# Shaping a minibinder for an Actinomadura effector-associated domain

Our target is an effector-associated domain 2-containing protein from Actinomadura, and the sequence we use may be just one domain of it. The site is mostly helical, a patch of aromatic and aliphatic side chains with charged residues around it.

Here is the target: MIDQSGPAGGGVARGPSAAGGEPLFAFVNTLTSLPSLTDDSGRATLVSLLPPALAASAQHDPRPRIHLFNLVLACLDHEGGLADLLAALSHMEGDSLPMRRALRAAAELTGRPAEAWNDHGG

And here is our starting design, a helical minibinder of 94 residues: GELLRRLRRILGVLQRFAQRMLDDGRLDDDEKEEVEIKFRAFRFYMRRARRDPDDDDARVFRRLRRIVRSLRAFFIRNGPDEDLERARDELRRD

Structure prediction before any mutation:
Amino acid sequence: MIDQSGPAGGGVARGPSAAGGEPLFAFVNTLTSLPSLTDDSGRATLVSLLPPALAASAQHDPRPRIHLFNLVLACLDHEGGLADLLAALSHMEGDSLPMRRALRAAAELTGRPAEAWNDHGG
Amino acid sequence: GELLRRLRRILGVLQRFAQRMLDDGRLDDDEKEEVEIKFRAFRFYMRRARRDPDDDDARVFRRLRRIVRSLRAFFIRNGPDEDLERARDELRRD
């Protein structure tokens, strides 16, 4: 039974998810949708692009969502960790619709505008 | 403060409820994963609320309340009536 299954945001035009609304889950869900991260090899590549101390604090898990959740929590606990994560993801994915969704979700999570992560060059 | 103690109490109730459902085999693999990440997120925000006293707690507490609401809704869908009544009674106490 889906009690909260109305259209996105039931009266709020801009919810990232009608079911939860919690930015941390929304961000992790965008990461699980990235083509580069669907298998263990891609997630291992992502981890290898992060600072070693940060990478060591993120516990591996064979379930993609749990592994990415652990990684995001580790990034949030390290100064600059989220920026490092987003830079690594941009490197792996490039400029794609899934990557743009991830950047927008990160902005919601941190309360910083999406341009704070990528727009200095342009 | 008193809000953090209330939230910790609520977490304890929800943890006991979740553990019973796990022990009874009432959660499939996706549900186990969903419950696991929600409790981890709750603990993460609880630690931030204690660690950074200068932070605007309204945002952190709003996120904590959303997680509690999500877990409660999940357990109402999946729990036996007597456990829901106990959880409801504990959450209503001031």

Every structure you meet here, and every gain, loss or tie, is a computational estimate rather than a measurement.

At the outset, the binder's second helix makes most of the contacts, lying across the target's Phe25, Ile66, Phe69 and Leu73. Mutations are always in the binder, and we compare each mutant with the parent sequence, meaning the best design so far.

## Lys38 to Tyr and Tyr45 to Leu

The predicted effect of Lys38 to Tyr with Tyr45 to Leu is detrimental to binding. In the parent, Lys38 rests against the target's Phe25, while Tyr45 touches its Leu24 and hydrogen-bonds to its Glu22. Leucine cannot make that bond, which may matter, but the mutant has no reliable pose and we cannot separate the two mutations.

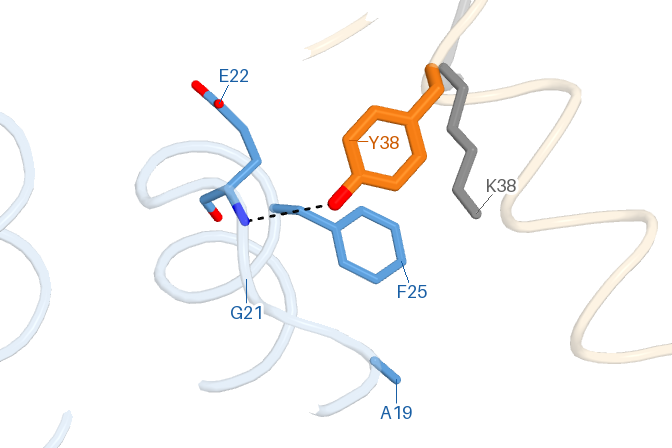
Lys38 to Tyr near the target's Glu22 and Phe25, with the old side chain gray, the new one orange and target residues blue. Each close-up shows one of several predicted models, with close polar atoms joined by dashes; only those that persist from model to model count as bonds in the text.

## Glu33 to Leu and Arg51 to Glu

For this binder, Glu33 to Leu with Arg51 to Glu is predicted to hinder binding. Both original residues, on the second helix, form salt bridges: Glu33 with the target's Arg65, and Arg51 with its Asp77. The mutant cannot be placed with confidence, though the chemistry suggests why it suffers: one charge pair is erased and the other could turn repulsive.

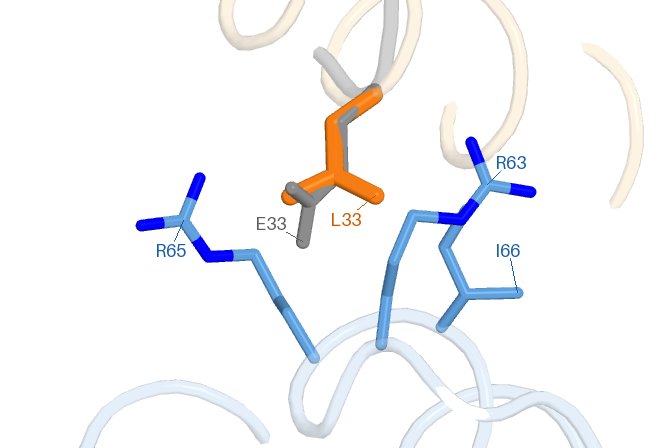
Glu33 to Leu beside the target's Arg63, Arg65 and Ile66.

## Ile37 to Phe and Phe44 to Tyr

Ile37 to Phe with Phe44 to Tyr may render the binder less potent, by our prediction. Ile37 sits against the target's Phe25 and Phe69, and Phe44 against its Leu73, Leu76 and Asp77. Both replacements are larger, so crowding is plausible, but no dependable pose emerges to show it at either position.

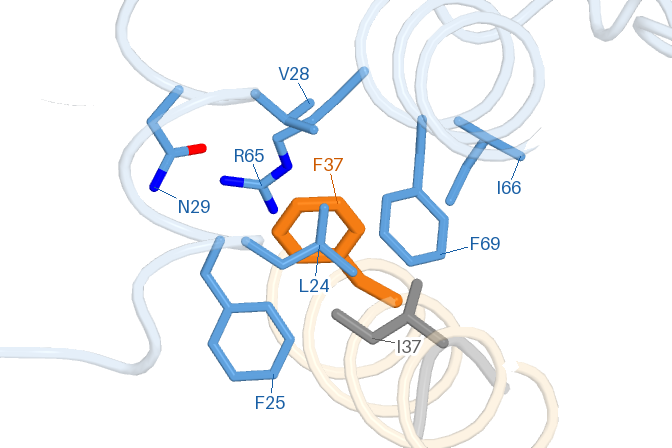
Ile37 to Phe among target residues including Phe25, Ile66 and Phe69.

## Ala41 to Gly

Now change Ala41 to Gly, and the predicted hold on the target is tighter. The alanine, midway along the second helix, presses on the target's Phe25 and Phe69, whereas glycine only grazes those rings and Leu24. Less contact hardly explains a gain, and glycine usually destabilizes a helix. Perhaps losing the methyl group lets neighboring side chains settle better. This mutant becomes the parent sequence.

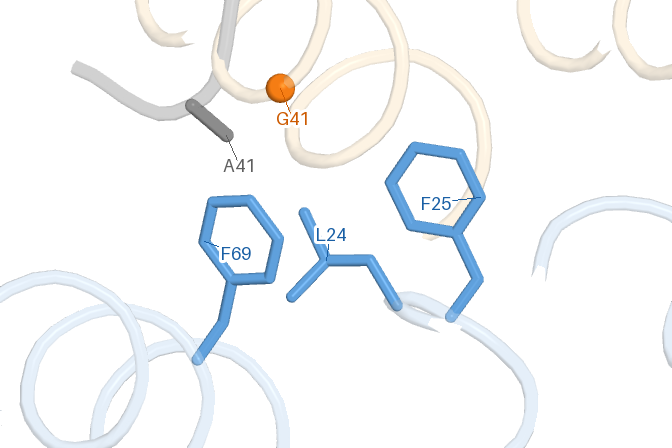
Ala41 to Gly facing the target's Leu24, Phe25 and Phe69.

## Arg48 to Gln

The computed effect of Arg48 to Gln on binding is about neutral. Arg48 forms a salt bridge with the target's Asp77 and a hydrogen bond to the backbone of its Leu76, while glutamine makes no lasting contact. Those bonds seem to add little, perhaps because water competes for them. We keep the parent sequence.

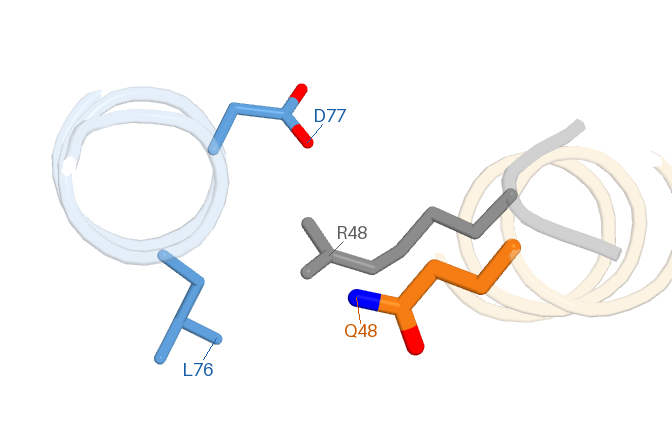
Arg48 to Gln near the target's Leu76 and Asp77.

## Tyr45 to Gln

For this binder, Tyr45 to Gln is predicted to hinder binding severely. The tyrosine lies against the target's Glu22 and Leu24, and with glutamine the complex has no well-defined arrangement. Glutamine can still donate hydrogen bonds, so we might infer that polarity alone cannot replace the broad aromatic ring.

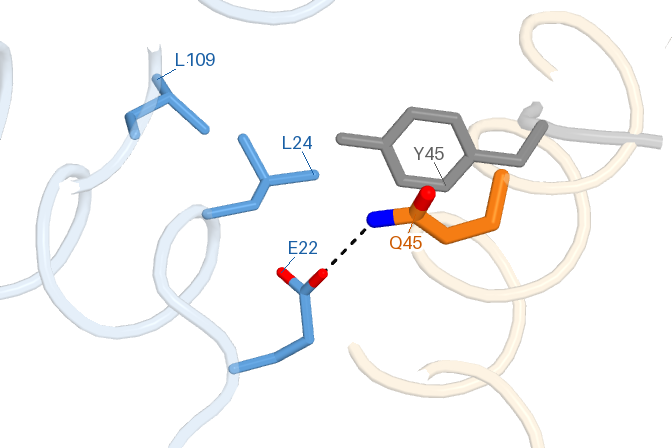
Tyr45 to Gln near the target's Glu22, Leu24 and Leu109.

## Phe44 to Ser and Arg63 to Gln

Phe44 to Ser with Arg63 to Gln is expected to leave the binder far less potent. Phe44 covers the target's Leu73 and Leu76. The binder's Arg63, on its third helix, pairs with the target's Glu22 and hydrogen-bonds to the backbone of its Leu109. We give up both hydrophobic surface and a charge, and the mutant's placement is uncertain. Either loss could be responsible.

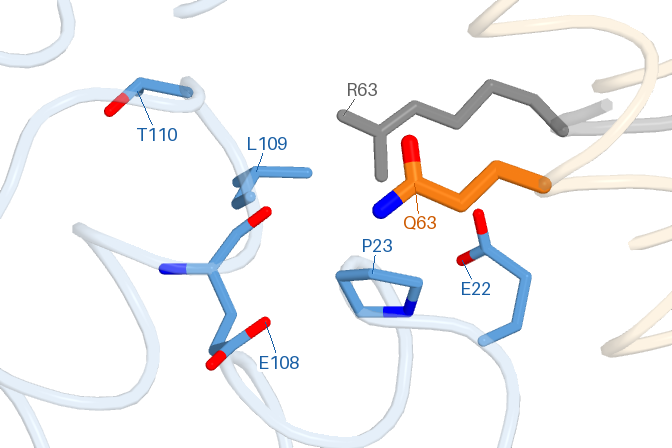
The binder's Arg63 to Gln, laid onto the parent's pose, near the target's Glu22, Glu108 and Leu109.

## Glu33 to Pro

Take Glu33 to Pro, and the modelled hold is much looser. Glu33 touches the target's Arg63 and Ile66 and forms a salt bridge with its Arg65. Proline removes the charge, as leucine did, and can also distort a helix because it lacks a backbone amide hydrogen. Both could contribute, though we have no trustworthy pose to inspect.

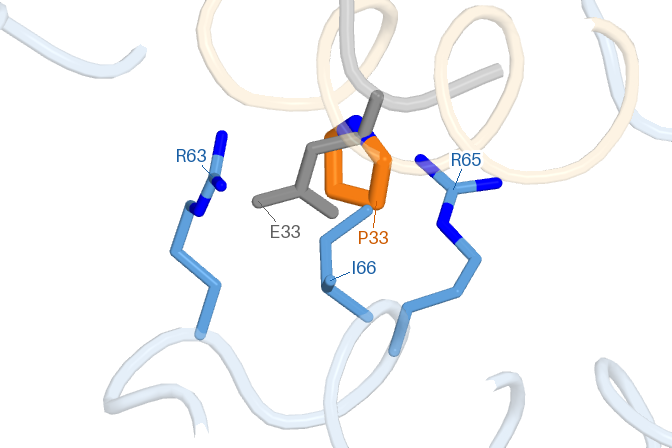
Glu33 to Pro, laid onto the parent's pose, near the target's Arg63, Arg65 and Ile66.

## Ile37 to Leu and Arg40 to Lys

The predicted effect of Ile37 to Leu with Arg40 to Lys is favorable. Residue 37 keeps the target's Arg65 and Phe69 as partners and trades Phe25 for Ile66. Lys40 stays on the target's Phe69 and loses arginine's hydrogen bond to Asn70, but it also escapes a close approach to the target's positively charged Arg63. The binder shifts, bringing its own Arg63 against the target's Leu109.

Relief of that repulsion is an appealing explanation, though this pair alone cannot establish it. Both mutations enter the parent sequence.

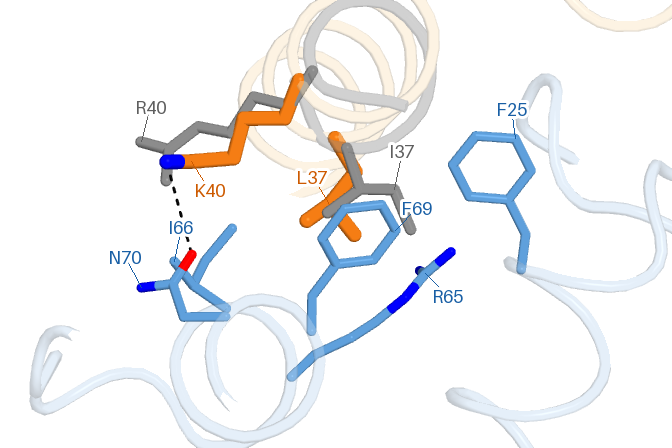
Ile37 to Leu and Arg40 to Lys beside the target's Phe25, Arg65, Ile66, Phe69 and Asn70.

## Glu31 to Asp and Ile67 to Lys

For this binder, Glu31 to Asp with Ile67 to Lys is computed to hinder binding. Residue 31 has no regular target partner in either form. On the third helix, Ile67 touches the target's Glu22 and Phe25, while lysine gives up Phe25 and forms a salt bridge with Glu22.

The pose moves, and the binder's Ser70 also bonds to Glu22, while Tyr45 loses both Glu22 and Leu24. New contacts from Lys40 to the target's Leu73 and from Phe44 to its Asp77 apparently do not compensate. Displacing the tyrosine may be the cost, although Asp31 could contribute.

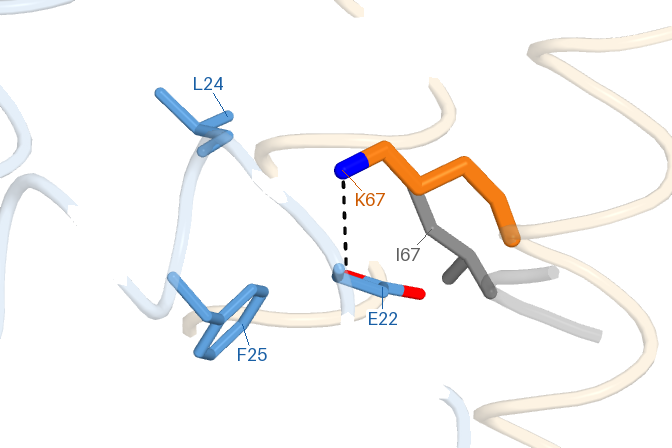
Ile67 to Lys near the target's Glu22, Leu24 and Phe25.

## Arg86 to Asp

Arg86 to Asp should leave the binder about equally potent, according to the prediction. This position is on the fourth helix, and neither side chain engages the target, which probably explains why even a charge reversal is tolerated. The parent sequence stands.

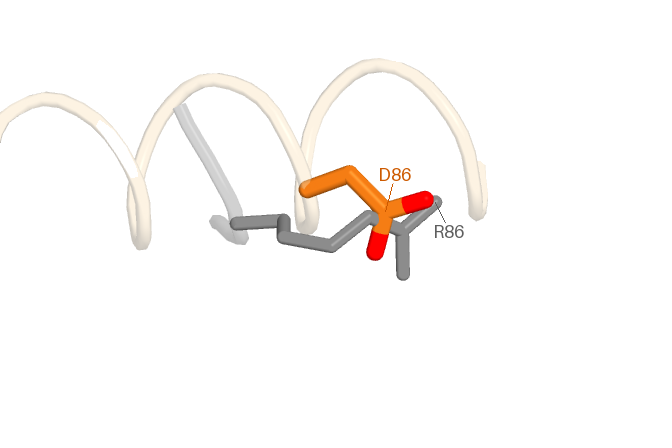
Arg86 to Asp, with no target residue close enough to draw.

## Glu31 to Asp and Phe44 to Leu

With Glu31 to Asp and Phe44 to Leu, the predicted hold is far looser, and no clear pose emerges. Glu31 has no consistent contact to lose, so suspicion falls on Phe44, which lies on the target's Leu73 and Leu76. Leucine is hydrophobic too, but may not match the ring's reach and shape. Still, aspartate is a poorer helix former than glutamate, and we have not seen either mutation alone.

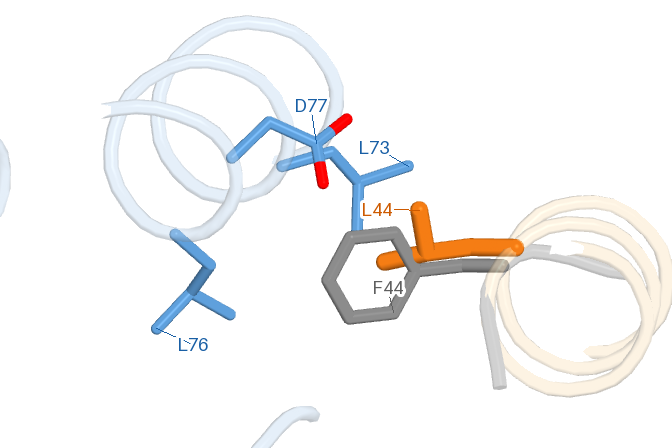
Phe44 to Leu beside the target's Leu73, Leu76 and Asp77.

## Tyr45 to Arg

The modelled effect of Tyr45 to Arg on binding is detrimental. Tyrosine hydrogen-bonds to the target's Glu22 and nestles against both it and Leu24; arginine offers only a salt bridge to Glu22. As the pose shifts, the binder's Arg63 loses Glu22 and its bond to the target's Leu109 backbone. As with glutamine, a polar partner for Glu22 seems a poor substitute for the ring.

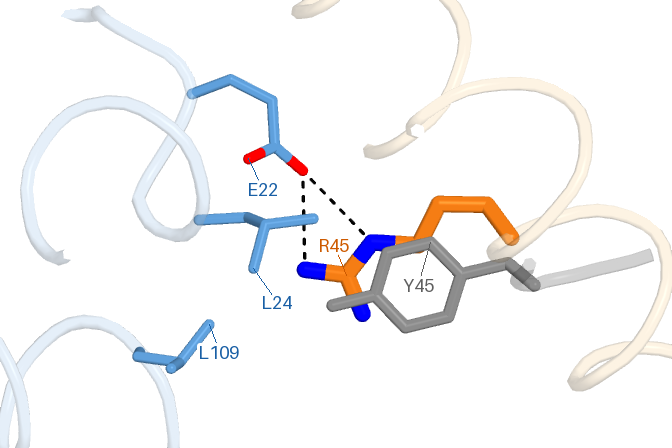
Tyr45 to Arg near the target's Glu22, Leu24 and Leu109.

## Leu37 to Ile

For this binder, Leu37 to Ile is predicted to be roughly binding-neutral. Isoleucine keeps leucine's contacts with the target's Arg65, Ile66 and Phe69 and adds Phe25, while the binder's Arg66 gains a hydrogen bond to the backbone of the target's Gly21. Notice that this undoes half of our earlier double mutation at no evident cost, which points to Lys40 as the source of that gain. We keep leucine.

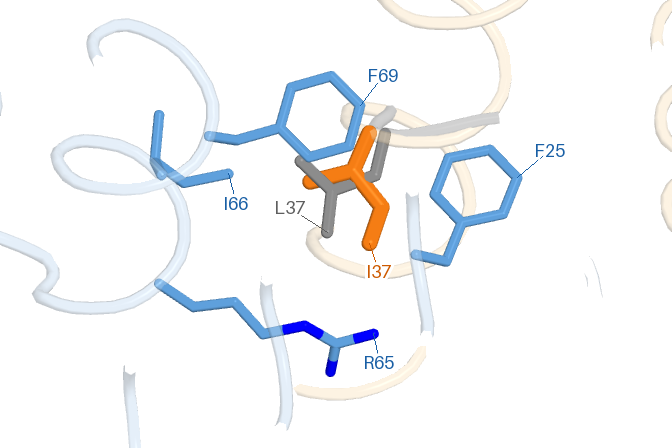
Leu37 to Ile beside the target's Phe25, Arg65, Ile66 and Phe69.

## Asp24 to Gln

Asp24 to Gln is expected to make the binder neither more nor less potent. Neither residue at this first-helix position stays in touch with the target, so removing the charge presumably changes little at the interface. The parent sequence is unchanged.

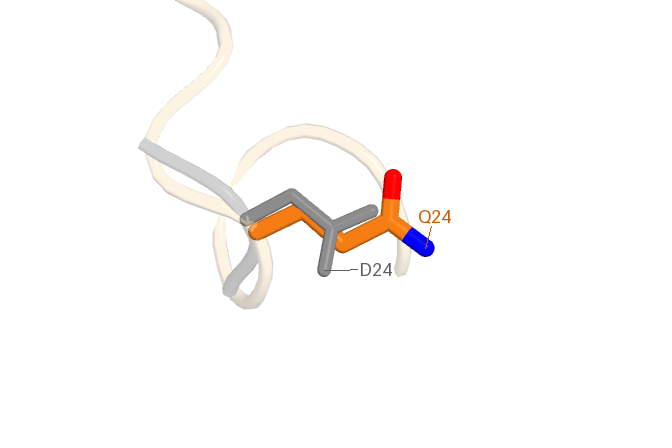
Asp24 to Gln, with the old binder laid onto the new pose and no target residue close enough to draw.

## Lys38 to His

Change Lys38 to His, and the computed hold is tighter. Both side chains lie against the target's Phe25, but the binder moves and its first helix comes into play: Arg6 meets the target's Pro23, and Ile10 meets Phe25. Meanwhile, the binder's Arg63 lets go of the target's Glu22 and its Leu109 backbone.

Histidine's compact ring may suit this new seating. Tyrosine here came with the loss of Tyr45, so that mutant tells us little about rings at this position. We carry His38 forward.

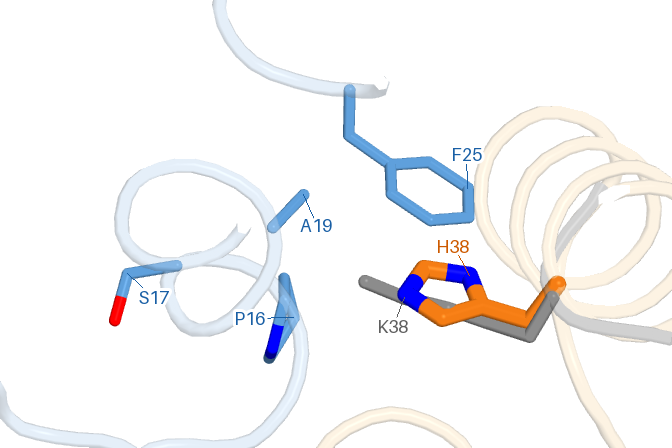
Lys38 to His near the target's Pro16, Ser17, Ala19 and Phe25.

## Arg9 to Ser and Arg16 to Glu

The effect of Arg9 to Ser with Arg16 to Glu on predicted binding is favorable. On the first helix, Arg9 only brushes the target's Gly21 and Pro23, and serine only brushes its Glu22. Arg16 has no steady partner, but glutamate settles against the target's Pro16. Elsewhere, Glu33 regains its salt bridge with the target's Arg65, and Arg6 leaves Pro23.

The new contacts may help, as may reducing the positive charge on an arginine-rich helix, but we cannot credit either mutation alone. Both join the parent sequence.

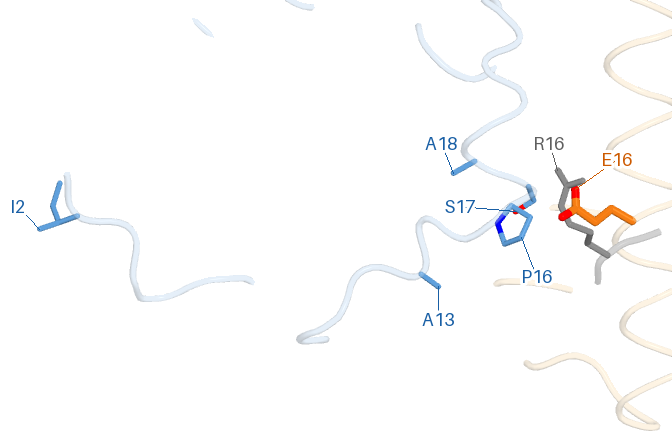
Arg16 to Glu near target residues including Pro16, Ser17 and Ala18.

## Val68 to Ala

For this binder, Val68 to Ala is computed to make little difference to binding. Neither side chain at this third-helix position holds on to the target. The pose does shift, and Tyr45 loses its hydrogen bond to the target's Glu22, which suggests that the bond matters less than the ring. We keep valine.

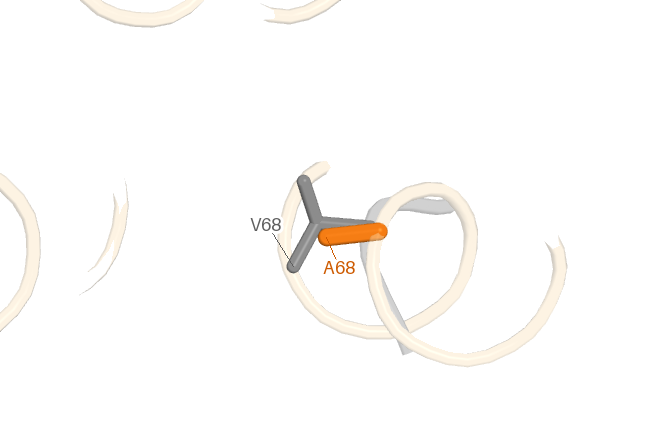
Val68 to Ala, with no target residue close enough to draw.

## What this target wants from a binder

Our best design carries Arg9 to Ser, Arg16 to Glu, Ile37 to Leu, Lys38 to His, Arg40 to Lys and Ala41 to Gly. It is predicted to bind far better than the starting design, with a confidently modelled interface.

Here is its sequence: GELLRRLRSILGVLQEFAQRMLDDGRLDDDEKEEVELHFKGFRFYMRRARRDPDDDDARVFRRLRRIVRSLRAFFIRNGPDEDLERARDELRRD

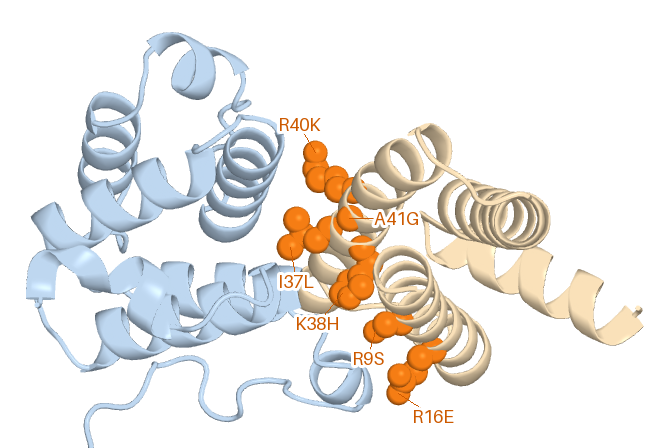
The final complex, with the target pale blue, the binder pale orange and side chains that differ from the start as orange spheres.

The predictions favor a second helix that fits closely over the target's hydrophobic patch. They favor leucine or isoleucine at binder position 37, against the target's Phe25, Ile66 and Phe69, with histidine at 38 on Phe25 and glycine at 41. Tyr45 has the clearest case for being kept, on the target's Glu22 and Leu24. Phe44, on its Leu73 and Leu76, also looks important, though it was only changed in pairs. The first helix extends the interface, with Ile10 on the target's Phe25, and Glu16 and Phe17 on its Pro16 and Ser17.

Around that center, the predictions favor complementary charges. The binder's Glu33 and Glu34 meet the target's Arg65, Glu36 meets its Arg63, and Arg6 meets its Glu22. Arg47 and Arg48 meet the target's Asp77, though Arg48 appeared dispensable. At position 40, lysine seems preferable to arginine, and in the final model it touches the target's Phe69 and bonds to its Asn70.

Finally, the predictions argue against proline at position 33, against crowding the target's Arg63 with positive charge, and against buying a salt bridge to its Glu22 at the price of hydrophobic packing.